Scientist: How does our starting nanobody sit on its target, a DUF4177 domain-containing protein from Desulfobulbales?

The target is: MKIIIGIFQNKEEVTKFHKYRMLDISSLTEVGPFFSKNQALSWMKELHSQIDNSEVAYIPENGDSKLKWYGFTFEE

The nanobody is: DVQLQASGGGSVQAGGSLRLSCVASQNILRFFQIGWYRQVPGSQRERVALILLDNPVYAGSVEGRFTISRDNAKNSIYLQMNNLKPEDSAVYYCRALSSSAYWGQGTQVTVSS

Here is the predicted structure of the unmutated complex.
């Protein structure tokens, strides 16, 4: 089993991503809120370091500094 | 291998409380995700409450009413279920996740109106 990891601000991003990667929506886990992108990135990096079979698969290039951040995982 | 023993289910009236327990045969710090799922006959198993690393995560339908906790010294997780509703009736399963997923046996929760 492989764990797919990402961070996001809007739930629409996760909806589009899971369809693009053909992931099972029933395996979606969301965490947050994080109050900065750096906080979400730190969570993501720690999770990835603890899981041998994992992929950091989604990080938005840009973000809105006025919005909160969240993390997600899928099981593939 | 990994054994998970879930307990604490039973019958209560609406508004009541129950506490579920799950004891792992190995150190629970080996699992990056551990928590509770539930299933009503004829439906898919749904997530209820998980600890992902150190972050508790709740289904929207139980947030504010259920509390997941972990006791690392006892290799145990717990689900405190308050203000129970008939729609919380289900078989509850604990699950631990590492390189593989491990499931406990189910424990029945029945909430009558």
């Amino acid at each position: 089993m492989k764990i797919i990891i990402g961070i996001f601000q809007n739930k629409e991003e996760v909806t589009k991503f899971h369809k693009y990667r053909m992931l099972d929506i029933s395996s979606l886990t969301e965490v947050g809120p994080f109050f900065s992108k750096n906080q979400a990135l730190s969570w993501m990096k720690e999770l990835h370091s603890q899981i041998d079979n994992s992929e950091v698969a989604y990080i938005p290039e840009n973000g809105d500094s006025k919005l909160k951040w969240y993390g997600f995982t899928f099981e593939e | 291998d990994v054994q998970l023993q879930a307990s604490g289910g039973g019958s209560v009236q609406a508004g009541g409380s129950l506490r579920l327990s799950c004891v792992a045969s190995q150190n629970i710090l080996r699992f990056f995700q551990i928590g509770w799922y539930r299933q009503v006959p004829g439906s898919q198993r749904e997530r209820v409450a998980l600890i992902l690393l150190d972050n508790p995560v709740y289904a929207g339908s139980v947030e504010g009413r259920f509390t997941i906790s972990r006791d690392n010294a006892k290799n145990s997780i717990y689900l405190q279920m308050n203000n129970l509703k008939p729609e919380d009736s289900a078989v509850y399963y604990c699950r631990a996740l590492s390189s593989s997923a491990y499931w406990g046996q189910g424990t029945q929760v029945t909430v009558s109106s």

Colleague: All structures and binding outcomes here are computed predictions, not measurements. Numbering runs sequentially along each chain. In the binder's CDR1, F32 rests against target I3 and I51. In CDR2, L52 and N55 meet target V31, L53 lies on the target helix at E46 and L47, and V57 touches target T29. In CDR3, R95 forms a salt bridge with target E75, and L97 contacts target M1 and E75. Framework R47 touches target T29 and hydrogen-bonds to the backbone of target L28.

Scientist: Say we mutate the binder from L to M at position 53, N to Q at 55, and S to N at 99, which grazes target M1. Gain, loss, or no real change?

Colleague: A large predicted loss. No reliable pose emerges, so contacts cannot explain it.

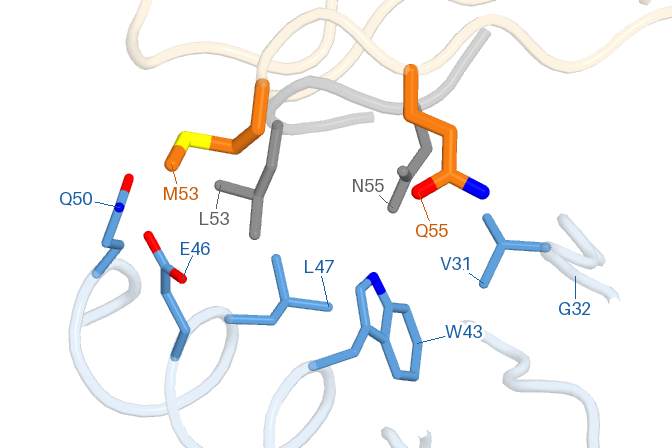
L to M at 53 and N to Q at 55, overlaid on the earlier pose near target V31 and L47, with old side chains gray, new ones orange and target residues blue. Throughout, dashed lines are the polar contacts of just the one model drawn; a bond that most other predictions lack is treated as absent in the text.

Scientist: Take those mutations at 53 and 55 with P to I at 56, which has no stable contact. Is that predicted to bind more strongly than the start?

Colleague: No, it appears far weaker, again without a dependable pose. Suspicion falls on the shared pair.

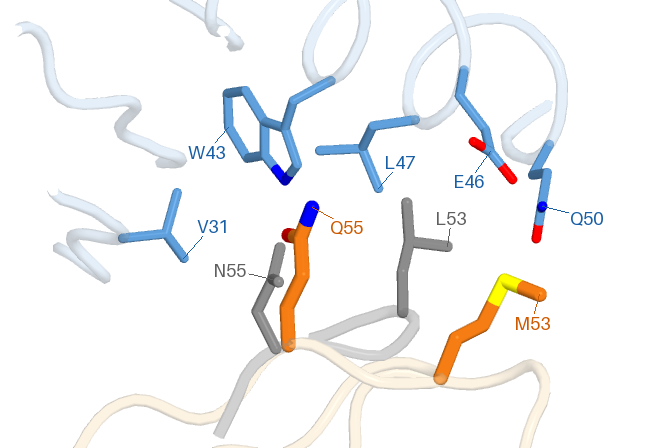
L to M at 53 and N to Q at 55, overlaid on the earlier pose near target V31 and W43.

Scientist: Would it bind better or worse after L to M at 53, P to I at 56, and L to S at 29, another position without stable contacts?

Colleague: Much better, by prediction, so this becomes the template for further mutations. M53 reaches target W43 and Q50 as well as E46 and L47, and binder L52 replaces V57 against target T29. S29 and I56 make no lasting contact. Flexible methionine may fit the helix better, though its effect isn't isolated. The contrast with the previous round suggests that keeping N55 matters, unless S29 makes the difference.

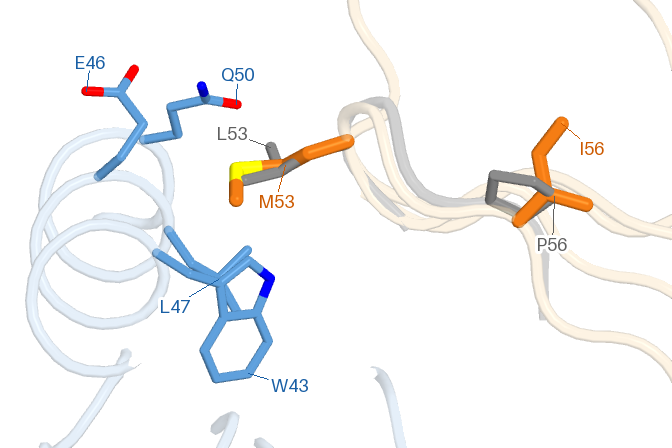
L to M at 53 and P to I at 56, with target W43, E46, L47 and Q50.

Scientist: Summarise the consequence of F to Y at 32, N to F at 55 and R to F at 95. F32 and R95 retain their partners in the template, and N55 also hydrogen-bonds to target W43.

Colleague: Sharply reduced predicted binding, with no settled pose. Phenylalanine can supply neither that hydrogen bond nor the salt bridge, which may explain it.

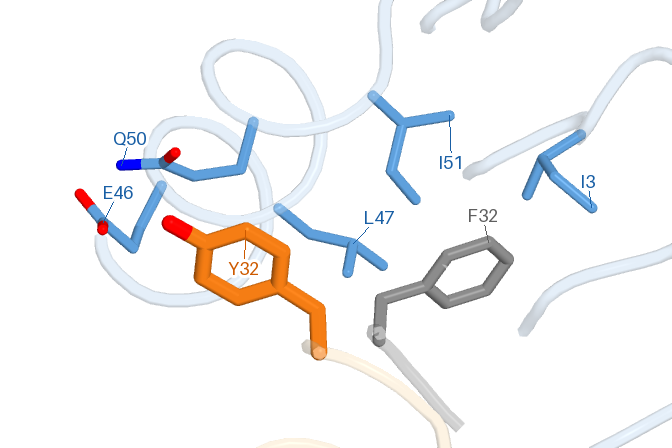
F to Y at 32, with target I3, L47 and I51.

Scientist: Suppose we build I to V at 34, which lacks stable contacts, and S to N at 99, beside target M1. Would that beat the template?

Colleague: Most likely, yes, and both mutations carry forward. N99 makes a backbone-to-backbone hydrogen bond with target M1, while binder L50 replaces R47 against target T29. Since the new bond uses backbone atoms, the benefit may come from loop positioning, through either mutation.

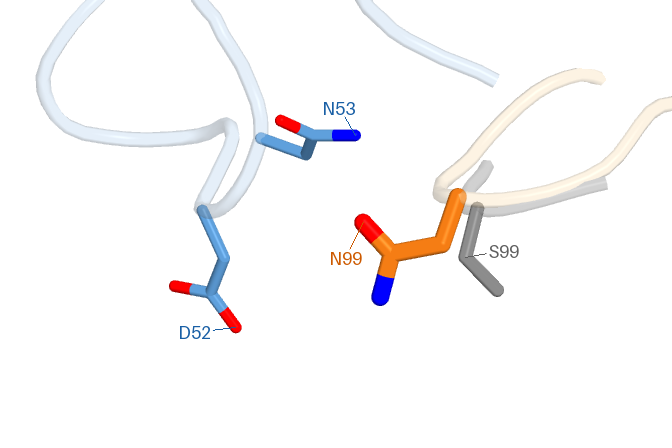
S to N at 99, with target D52 and N53.

Scientist: Say we introduce L to N at 52, M to W at 53 and L to F at 97. L52 now touches target T29, V31, W43 and L47, M53 the helix, and L97 target M1 and E75. Gain, loss, or no change?

Colleague: A heavy predicted loss, with no credible placement. Polar asparagine may suit that largely hydrophobic patch poorly, and the rings may crowd their sites.

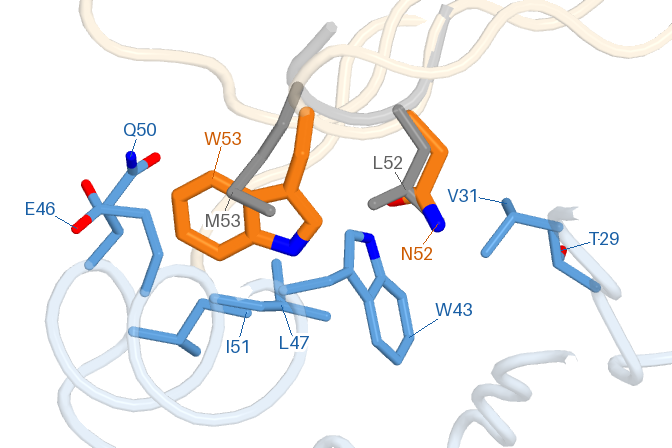
M to W at 53 and L to N at 52, overlaid on the earlier pose near target V31, W43 and L47.

Scientist: Is stronger binding predicted with F to Y at 32, L to Y at 50 and L to E at 52? F32 currently contacts target I3, L47 and I51, and both leucines touch target T29.

Colleague: No, it appears much weaker, and the binder sits differently. Y32 meets target Y58 and hydrogen-bonds to the backbone of target I59, while Y50 and E52 have no stable partners. The cost of burying a charge at 52 could disfavor the original site.

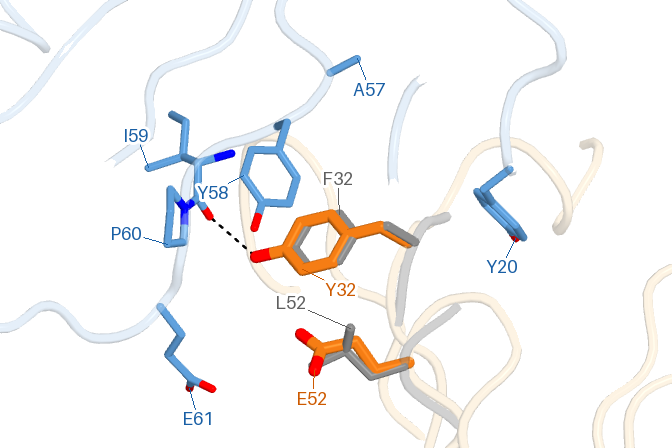
F to Y at 32 and L to E at 52, with the old binder overlaid on the new pose near target Y58 and I59.

Scientist: Better or worse after changing those leucines, L to I at 50 and L to F at 52, plus N to H at 99, which bonds to target M1?

Colleague: Far worse, apparently, with no trustworthy pose predicted. Both leucine replacements stay hydrophobic, so shape may matter too, although H99 could be responsible.

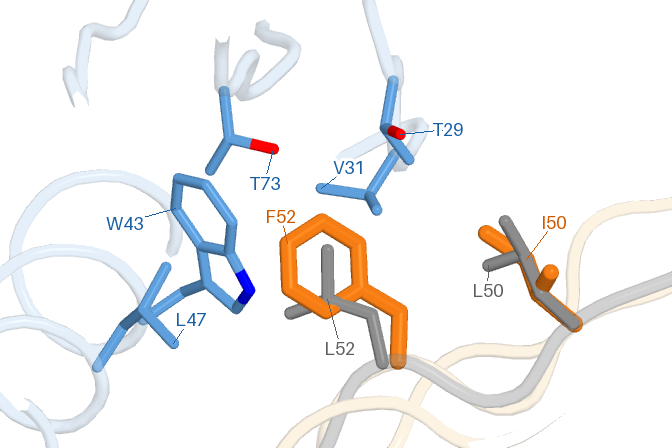
L to F at 52 and L to I at 50, with target T29, V31 and W43.

Scientist: Summarise the effect of L to R at 52, on the hydrophobic patch, with R to V at 95 and L to I at 97, both touching target E75.

Colleague: Greatly reduced binding is expected, and the pose is unresolved. Putting charge in the patch while removing the salt bridge is a plausible cause.

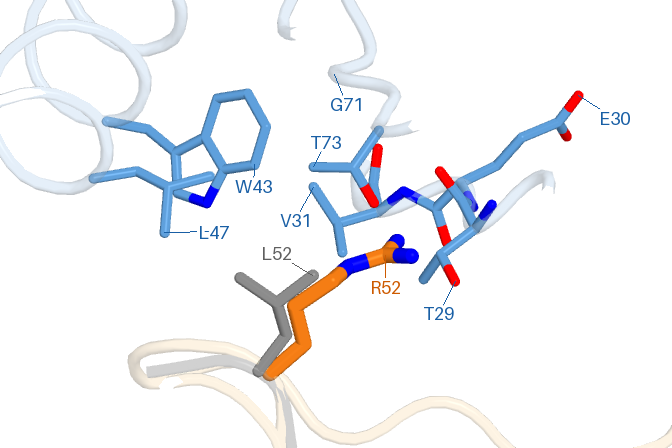
L to R at 52, overlaid on the earlier pose near target V31, W43 and L47.

Scientist: Would R to Q at 95, N to D at 99 and S to P at 100 beat the template? R95 pairs with target E75, while N99 bonds to target M1 and S100 brushes it.

Colleague: Probably not; it is predicted to fall far short, with no clear pose. Losing a positive charge and adding a negative one may be costly near target E75, and proline may distort the loop.

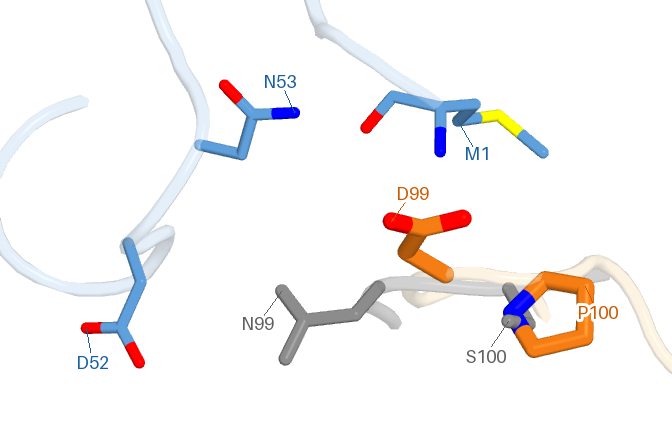
N to D at 99 and S to P at 100, overlaid on the earlier pose near target M1 and D52.

Scientist: Say we engineer R to N at 95, L to M at 97 and S to K at 100, all facing target E75 or M1. Gain, loss, or no change?

Colleague: A large predicted loss, without a reliable pose. Perhaps a nearby lysine cannot substitute for the arginine's salt bridge.

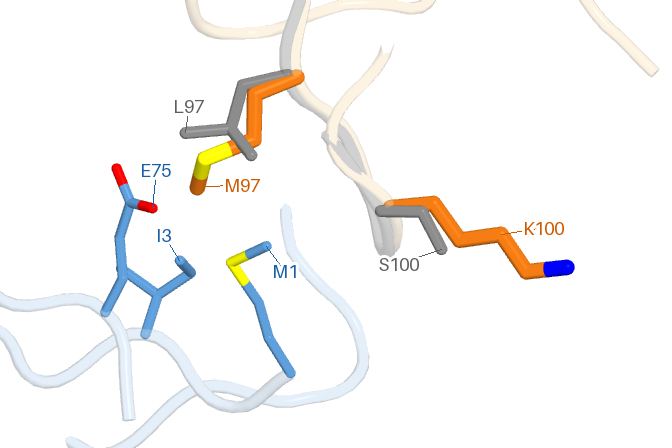
L to M at 97 and S to K at 100, overlaid on the earlier pose near target M1 and E75.

Scientist: Is stronger binding predicted for L to Y at 50, against target T29, with L to T at 97, against target M1 and E75?

Colleague: No, it appears far weaker. Y50 keeps its contact and hydrogen-bonds to the backbone of target E30, and binder Q33 gains a hydrogen bond to target T29. But T97 only skims its partners, suggesting that added hydrogen bonds need not repay lost packing.

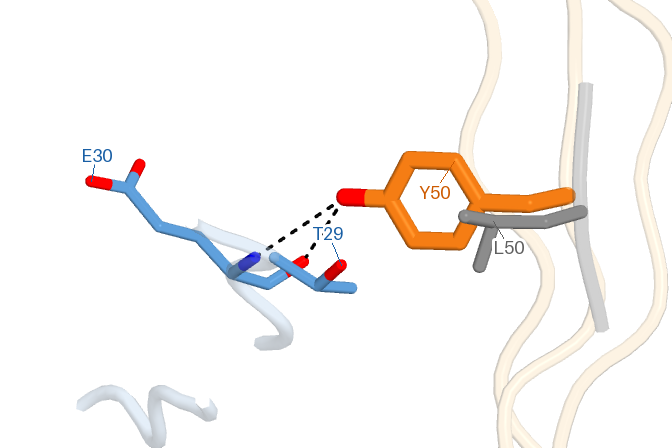
L to Y at 50, with target T29 and E30.

Scientist: Better or worse with L to Y at both those positions, 50 and 97, plus M to F at 53 on the target helix?

Colleague: Much worse, by prediction. Three rigid rings may be hard to accommodate, but there is no firm pose to check.

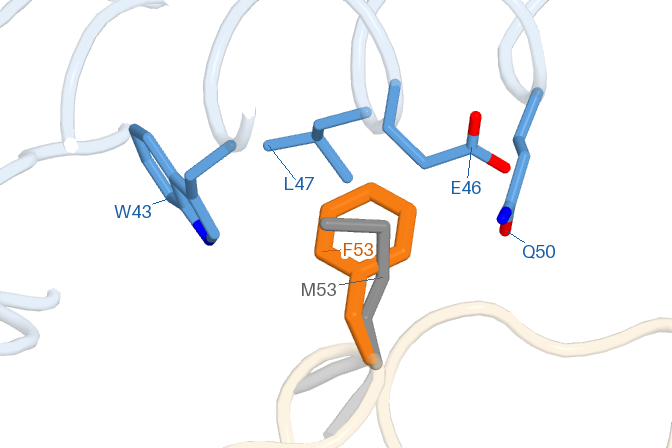
M to F at 53, overlaid on the earlier pose near target W43 and Q50.

Scientist: Summarise the effect of F to L at 32, against target I3, L47 and I51, with V to E at 57, which grazes target E30 and V31.

Colleague: Strongly reduced predicted binding, with uncertain placement. Leucine may underfill the ring's space, and target E30 may repel the glutamate.

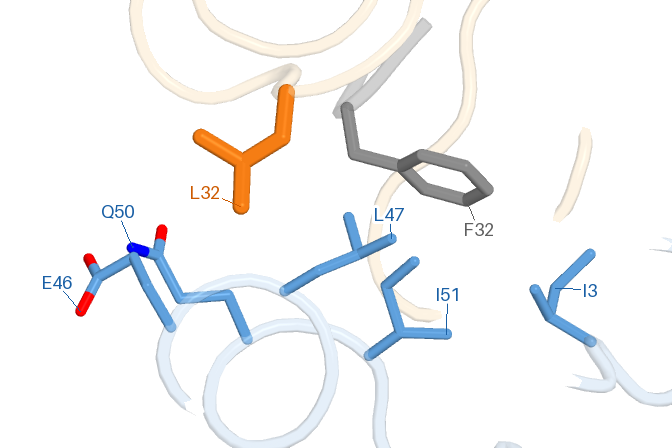
F to L at 32, with target I3, L47 and I51.

Scientist: Would V to N at that same position 57, with A to I at 101, which brushes target M1, beat the template?

Colleague: Probably not; it is expected to fall far short, with no convincing pose. Such light contacts don't explain so large a drop.

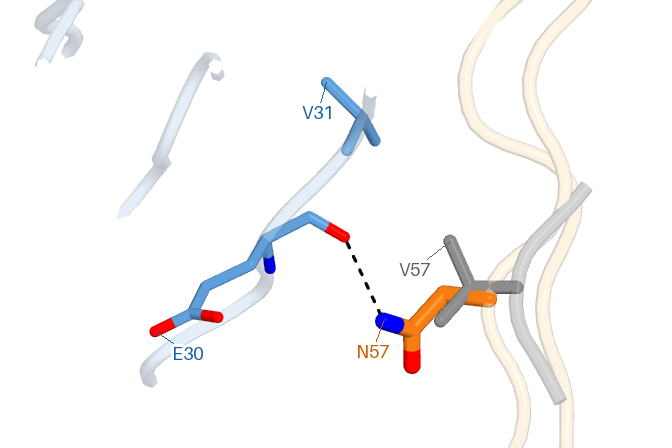
V to N at 57, with target E30 and V31.

Scientist: Say we make Q to L at 33, which skims target T29 and E75, M to I at 53 on the helix, and V to K at 57 beside target E30. Gain, loss, or no change?

Colleague: A steep predicted loss, with the pose undetermined. Branched isoleucine may lack methionine's reach, though any of the three could contribute.

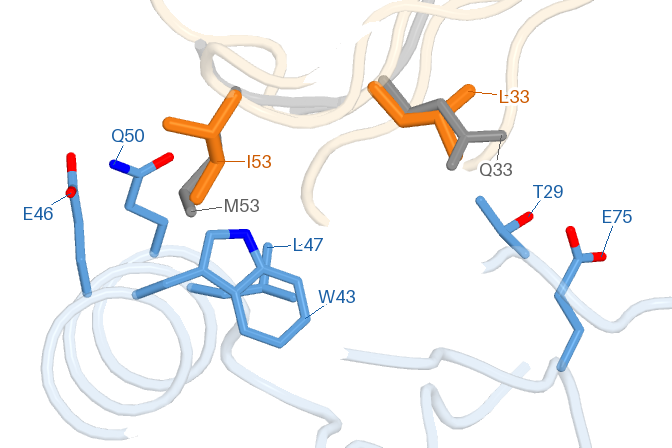
M to I at 53 and Q to L at 33, with target T29, W43 and E75.

Scientist: Better or worse after M to I at 53, on the helix, with A to L at 101, beside target M1?

Colleague: Far worse, apparently, and no dependable pose is predicted. I53 and a larger residue at 101 each recur from losing rounds, so either could be at fault.

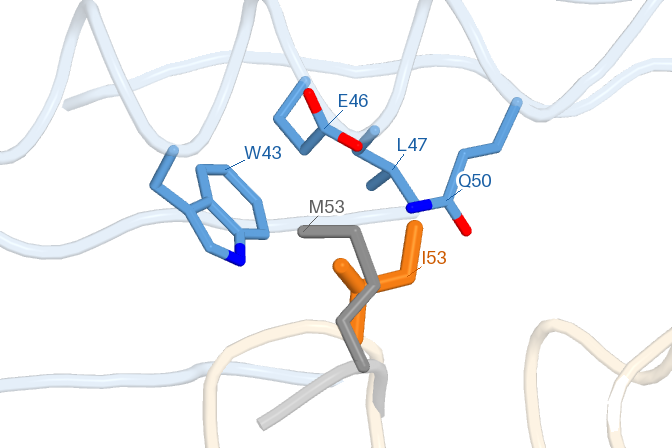
M to I at 53, overlaid on the earlier pose near target W43 and L47.

Scientist: Summarise the consequence of F to S at 32, against target I3, L47 and I51, and L to V at 50, against target T29.

Colleague: Greatly reduced predicted binding. S32 keeps target I51 and hydrogen-bonds to target Q50, and N99 gains a bond to the backbone of target D52. However, V50 scarcely reaches target T29, L52 loses it, and N55 loses its bond to target W43. The smaller side chains probably loosen the packing.

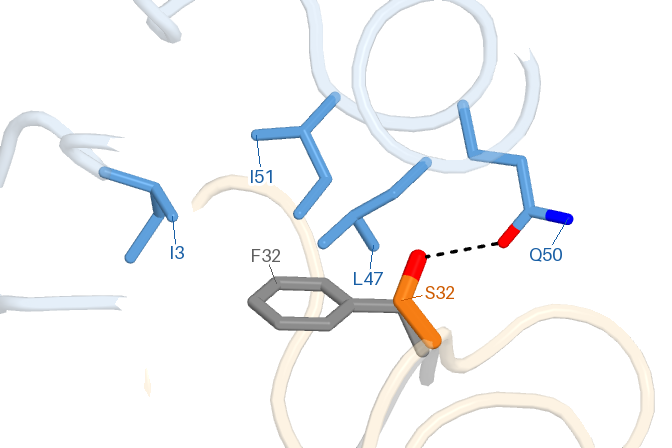
F to S at 32, with target I3, L47, Q50 and I51.

Scientist: Which design comes out best?

Colleague: The template from round five, predicted to bind far better than the start, with a confidently modelled interface. It carries L to S at 29, I to V at 34, L to M at 53, P to I at 56 and S to N at 99.

Its sequence is: DVQLQASGGGSVQAGGSLRLSCVASQNISRFFQVGWYRQVPGSQRERVALILMDNIVYAGSVEGRFTISRDNAKNSIYLQMNNLKPEDSAVYYCRALSNSAYWGQGTQVTVSS

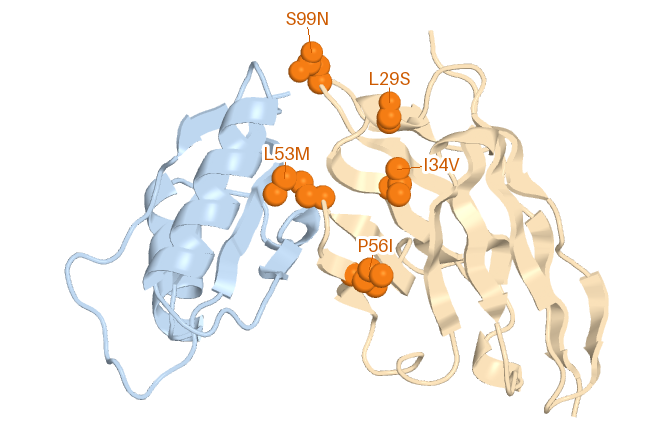
The final complex, target pale blue and binder pale orange, with side chains that differ from the start as orange spheres.

Scientist: So what does this target want from a binder?

Colleague: The predictions favor a closely fitted hydrophobic center: phenylalanine at 32 against target I3, L47 and I51, leucines at 50 and 52 over the target strand around T29, and flexible methionine at 53 along the helix. Around it, they favor N55 bonding to target W43, R47 to the backbone of target L28, positive R95 paired with target E75, and L97 and the N99 backbone holding target M1.

They disfavor variants with polar, charged or aromatic residues at 52, rings or isoleucine at 53, smaller residues at 32, polar ones at 57, extra bulk at 101, or replacements for N55, R95 or L97. Because mutations always come in groups here, each of these preferences remains an inference.